Mutating a minibinder against an Immunity protein 30 domain

The target is an Immunity protein 30 domain-containing protein from Alteromonadales.

Target sequence: MKILQYGNEYLDSLLEGNPESLAYLFHTRIVKWNEPLVSEDECTYGLFNDVEESIKPYIAFDLIPAALDILHSCKKPSEIDCALWLLLGLIESTQTTEIPPALKSSIQHINELAKSSGESQINTVKSISEYYRNGL

Starting minibinder: MSYILQLYAYLRDKPELAEENKRRLREKMERVKREVRELYEAYKRGEISREEYEERSFEVKKQGYFAHRELKFTEKVQAALRQ

Every structure and outcome here reflects how a computer model sees the interface, and none comes from an experiment.

What happens when the starting binder takes S2P, E54Q and K72R together?

Prediction: binding is greatly improved. On the binder's third helix, K72 only grazes target E53, whereas R72 forms salt bridges with E52 and E53 and hydrogen-bonds to N49. Arginine's broad, charged tip suits such an acidic patch. Nearby, Q54 finds the backbone of target N34. In the N-terminal loop, P2 keeps serine's contact with target Y131 and adds T97, while binder M1 gains backbone hydrogen bonds to E130 and Y131. The credit cannot be divided here, and all three mutations pass into the new parent.

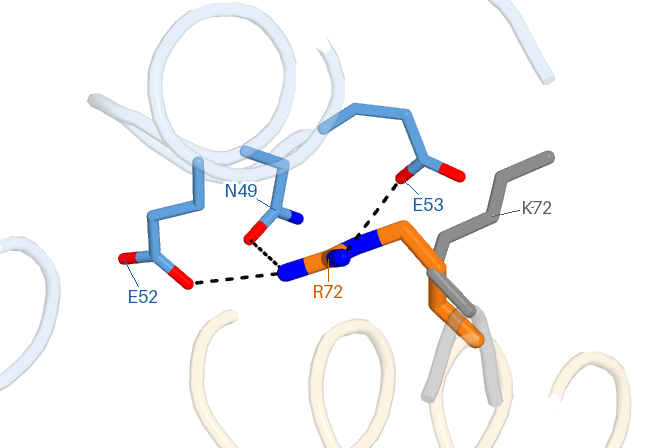
K72R beside target N49, E52 and E53, with the old side chain gray, the new one orange and target residues blue. Here and below, any dashes link polar atoms that lie close in one sampled model; the text counts only contacts that most of the models share.

How does this parent respond to Y3I, Y53F and K76A?

Prediction: binding is sharply reduced, and the variant cannot be placed on the target with confidence. In the parent, binder Y53 rests against target P36, Y3 brushes E92, and K76 has no lasting partner. Losing either tyrosine could matter, for contact or for folding, but no single mutation can be blamed.

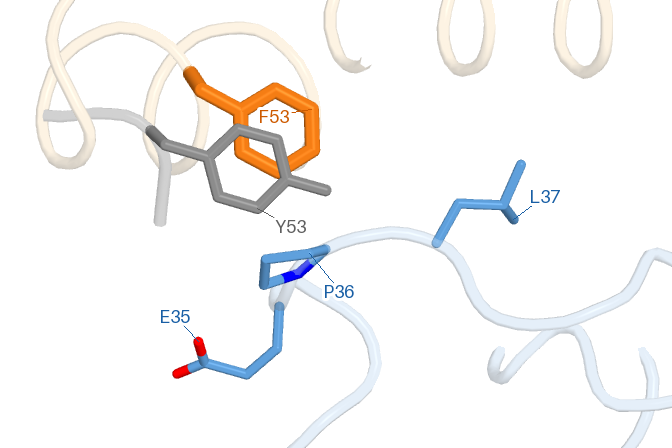
Y53F near target E35, P36 and L37.

What about M1I, V32T and F58M?

Prediction: there is a large reduction in binding, with no reliable docking. Binder F58, on the third helix, nestles among target W33, S78, D81, C82 and W85, where a flexible methionine may be a poor substitute for a flat ring. However, the mutations also alter the binder's M1, which bonds to the target backbone, and V32, which touches target T44.

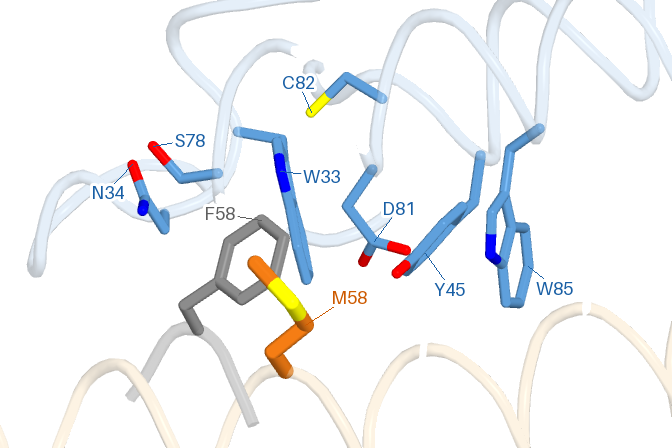
F58M among target W33, S78, D81, C82 and W85.

Does reversing a charge on the second helix, R31E, make a difference?

Prediction: binding is essentially unchanged. Neither arginine nor glutamate makes a steady contact with the target, which probably explains the tolerance. The parent keeps R31.

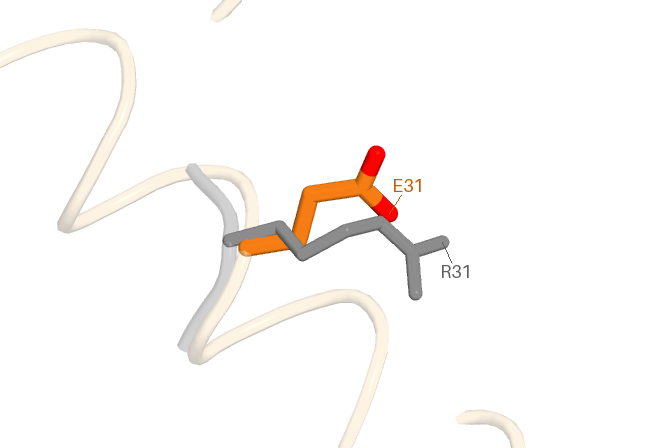
R31E, with no target residue close enough to draw.

What follows from Y65L, R69N and L71Y, all on the third helix?

Prediction: binding is heavily reduced, and no dependable complex emerges. Binder Y65 lies against target G46, L47 and W85, and R69 pairs with E52 and E92, while L71 has no consistent contact. Leucine offers less surface than tyrosine, and asparagine is short and neutral, so either could contribute.

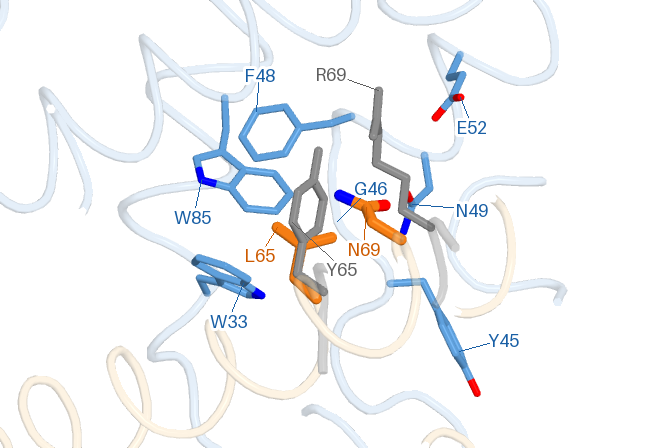
Y65L and R69N near target G46, N49, E52 and W85.

What does R72Q do on its own?

Prediction: binding is reduced. Glutamine still hydrogen-bonds to target N49 and does so with E53 too, but it cannot form arginine's salt bridges to E52 and E53. The binder's N-terminus also loses its contacts with target E130 and T97. Neutral hydrogen bonds seem an incomplete replacement for charge here.

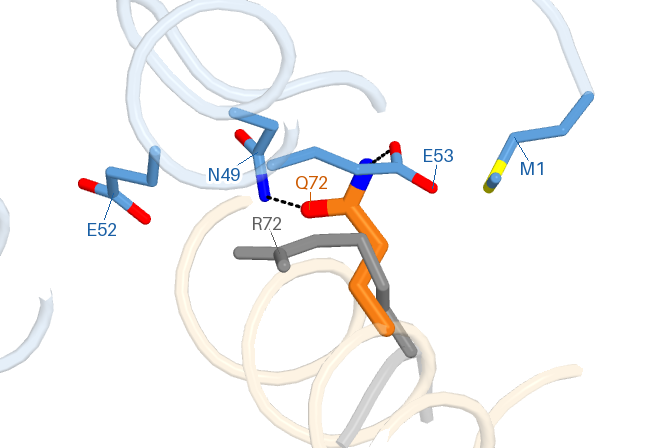
R72Q beside target N49, E52 and E53.

Suppose we combine F58I, G64L and L71F. What then?

Prediction: binding is far reduced, leaving the binder's position uncertain. Isoleucine removes the aromatic ring that meets target W33 and W85. Leucine adds bulk where binder G64 just skims target T44, and phenylalanine replaces a leucine with no regular partner. Lost packing and crowding are both plausible, and this variant cannot separate them.

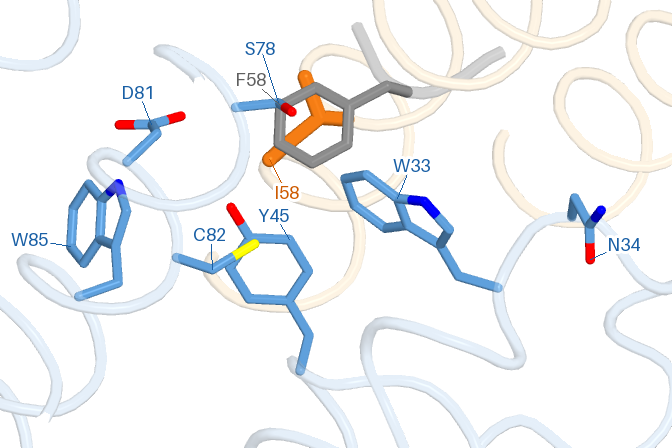
F58I near target W33, C82 and W85.

Can lysine stand in for arginine in R69K?

Prediction: the swap reduces binding. K69 retains the salt bridges to target E52 and E92, so the local contacts do not explain the result. What disappears lies at the binder's N-terminus: M1's backbone bonds to target E130 and Y131, and P2's contact with T97. Perhaps lysine seats the binder a little differently.

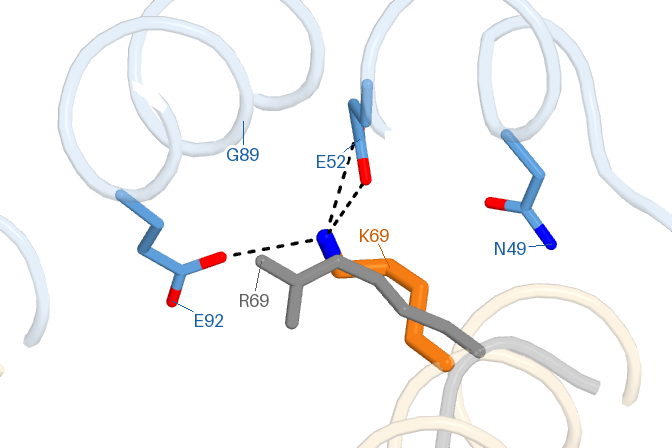
R69K beside target N49, E52, G89 and E92.

How does the third helix take K61F?

Prediction: binding is reduced severely, and the model finds no convincing arrangement. The parent's K61 lays its chain along target W33 and C43 and hydrogen-bonds to the W33 backbone. Phenylalanine cannot donate that bond, and its ring may be too wide for the space.

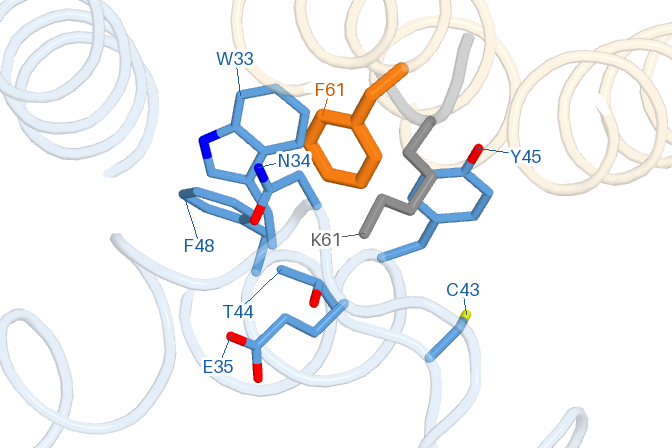
K61F near target W33, C43, T44 and Y45.

Where do P2A, L71Q and K76I lead?

Prediction: to much reduced binding, without a trustworthy complex. Of these binder residues, only P2 has steady contacts in the parent, with target T97 and Y131. Its rigid ring may hold the N-terminus in place, though the two helix mutations could also be responsible.

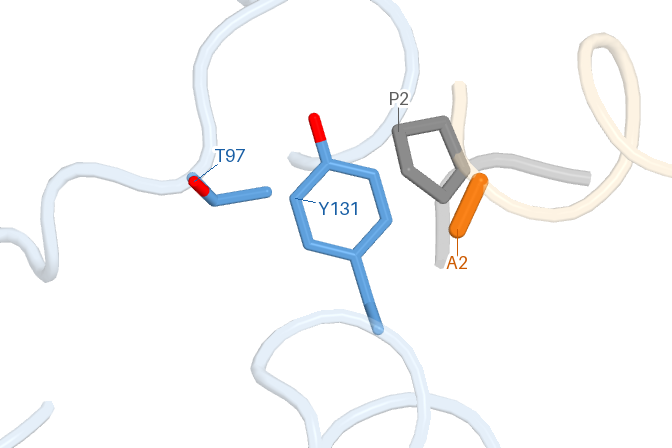
P2A near target T97 and Y131, with the variant laid onto the parent's pose.

What is the effect of Y3E, R50E and F66Q?

Prediction: a steep reduction in binding, with the docking unresolved. Binder R50 forms a salt bridge with target E35 and leans on P36, F66 covers part of W85, and Y3 lightly meets E92. The variant puts negative charges near two target glutamates and removes a ring from beside a tryptophan, any of which might hurt.

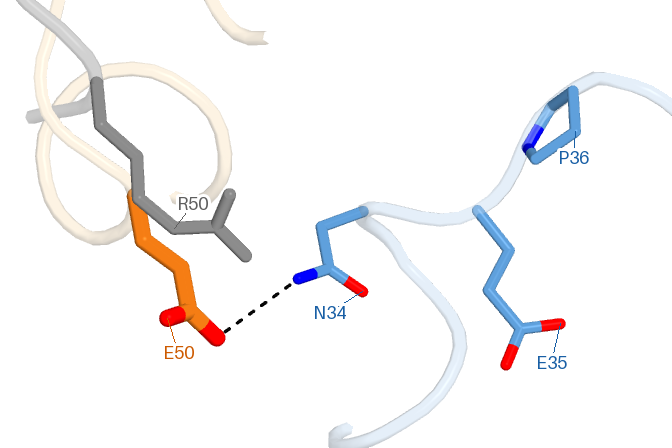
R50E near target N34, E35 and P36.

What if R72K alone restores the starting lysine?

Prediction: binding is reduced. Lysine keeps a salt bridge to target E53 but gives up E52 and N49, and the binder's N-terminus again loses its backbone bonds and the contact with T97. This isolates arginine as one contributor to the first variant's predicted gain, probably because its tip can engage several neighbours at once.

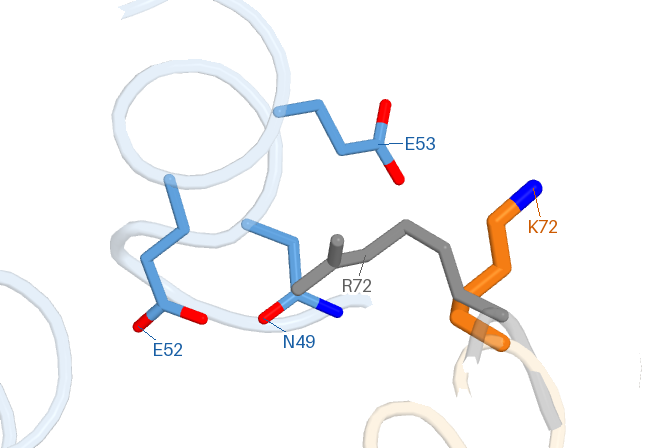
R72K beside target N49, E52 and E53.

How does K62Y fare?

Prediction: binding is strongly reduced, and no binding mode stands out. From the third helix, K62 runs along target W85, forms a salt bridge with D81 and hydrogen-bonds to S120. Tyrosine could in principle pack and hydrogen-bond, but it is bulkier and has no charge to offer D81.

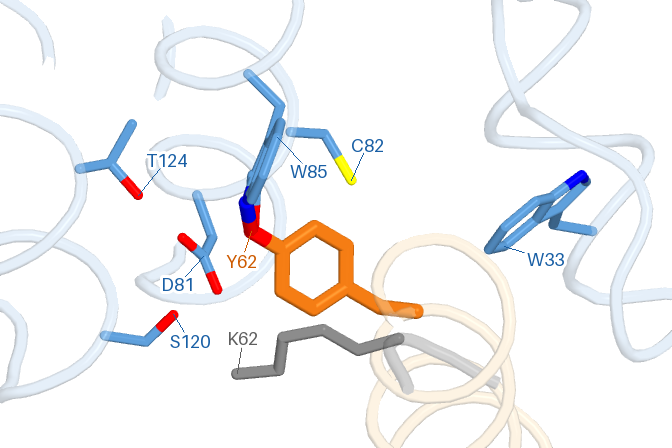
K62Y near target D81, W85 and S120.

What comes of R69A?

Prediction: the variant shows greatly reduced binding and no secure placement. Alanine favors helices but can neither reach nor pair with target E52 and E92. Since lysine costs less at this position, positive charge at the end of a long side chain appears important.

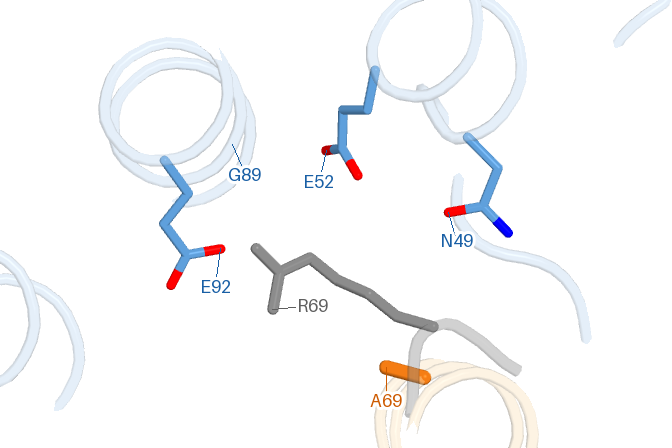
R69A near target N49, E52 and E92.

And what of K62L?

Prediction: binding is drastically reduced, with the complex left in doubt. Leucine could supply a nonpolar surface for target W85, but nothing for D81 or S120. Taken with the tyrosine result, this suggests that the site needs lysine's charged end as well as its hydrocarbon chain.

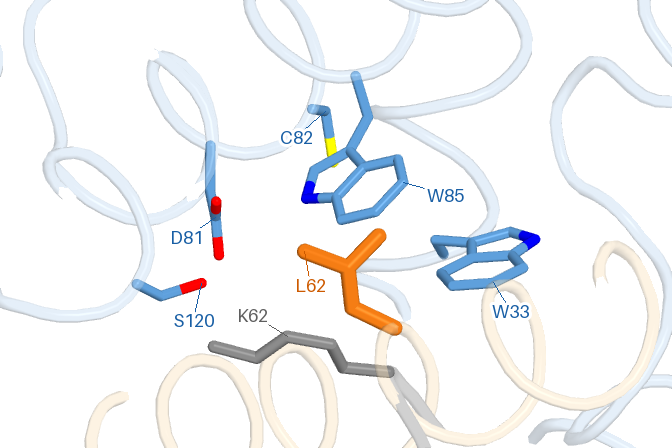
K62L near target D81, W85 and S120.

What does Y40V bring to the second helix?

Prediction: binding is improved. Valine sits against target P36 just as tyrosine does, and elsewhere binder M29 gains a contact with the target's M1. The smaller side chain may let the helix settle more comfortably, although the contacts do not establish why. This variant becomes the parent.

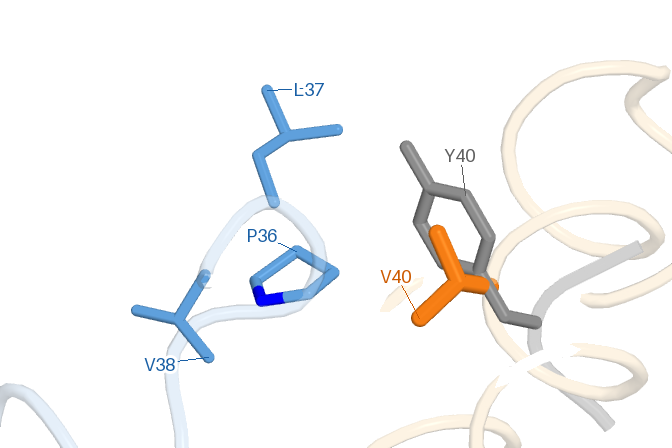
Y40V beside target P36, L37 and V38.

With V40 in place, what does V36A do, one helical turn away?

Prediction: binding is reduced by a wide margin, and the binder has no well-defined position. V36 makes no persistent target contact in the parent, so the contacts offer no explanation. It may support the packing of the binder's own helices.

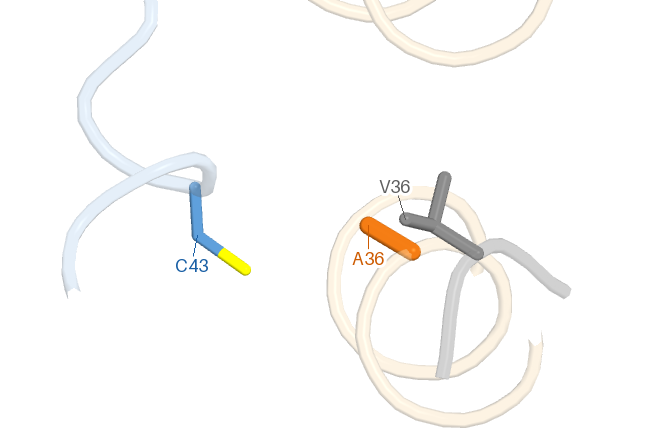
V36A near target C43.

How do G64T, H68M and R72Y work out together?

Prediction: binding is greatly reduced. Binder H68 touches target M1 and hydrogen-bonds to N49, whereas M68 meets Y45 instead. Y72 still lies against target E53 but loses the salt bridge and the N49 contact, and T64, like glycine, only grazes T44. Binder M29 picks up target T44, while binder M1 loses its backbone bond to Y131. Trading polar interactions for packing seems to suit this patch poorly, though the mutations' shares are unknown.

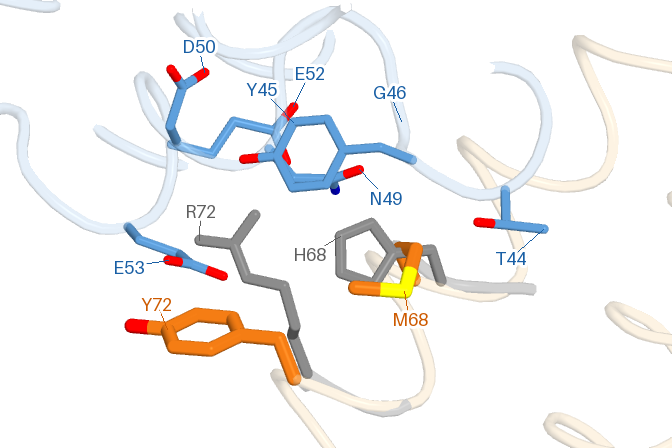
H68M and R72Y near target Y45, N49, E52 and E53.

What happens with V32N?

Prediction: the mutation reduces binding considerably, and the model cannot settle on a complex. V32, on the second helix, has only a glancing contact with target T44, which hardly accounts for the result. Polar asparagine, a poor helix former, may disturb the binder's fold.

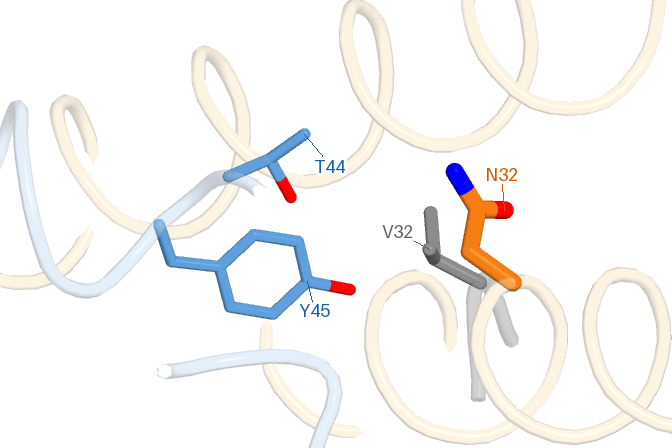
V32N near target T44 and Y45.

The best design overall carries S2P, Y40V, E54Q and K72R. Its modelled interface is confident, and its predicted binding is greatly improved over the start.

Final minibinder: MPYILQLYAYLRDKPELAEENKRRLREKMERVKREVRELVEAYKRGEISREEYQERSFEVKKQGYFAHRELRFTEKVQAALRQ

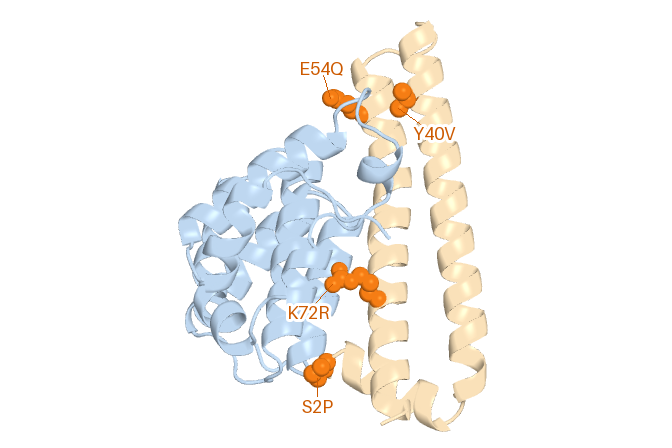
The final complex, with the target pale blue, the binder pale orange and side chains that differ from the start as orange spheres.

So what does this target want from a binder? The predictions favor a third helix with long, positively charged side chains in specific places: K61 reaching the backbone of target W33, K62 crossing W85 to D81 and S120, R69 pairing with E52 and E92, and R72 meeting N49 and E53. Arginine does better than lysine at both 69 and 72.

Among these charges, the favored design keeps aromatic F58, Y65 and F66 around target W85, and H68 at N49. At its edges, binder M1 and P2 hold the target's E130, Y131 and T97, while R50, Y53 and V40 gather around P36. Apart from position 40, where valine does better than tyrosine, these residues change only in combination, so their individual importance is less certain.

The predictions argue against neutral replacements at binder positions 61, 62, 69 and 72, and against shrinking V36 or making V32 polar. Position 31 tolerates a charge reversal, but the two valines show that having little contact with the target does not make a residue safe to change.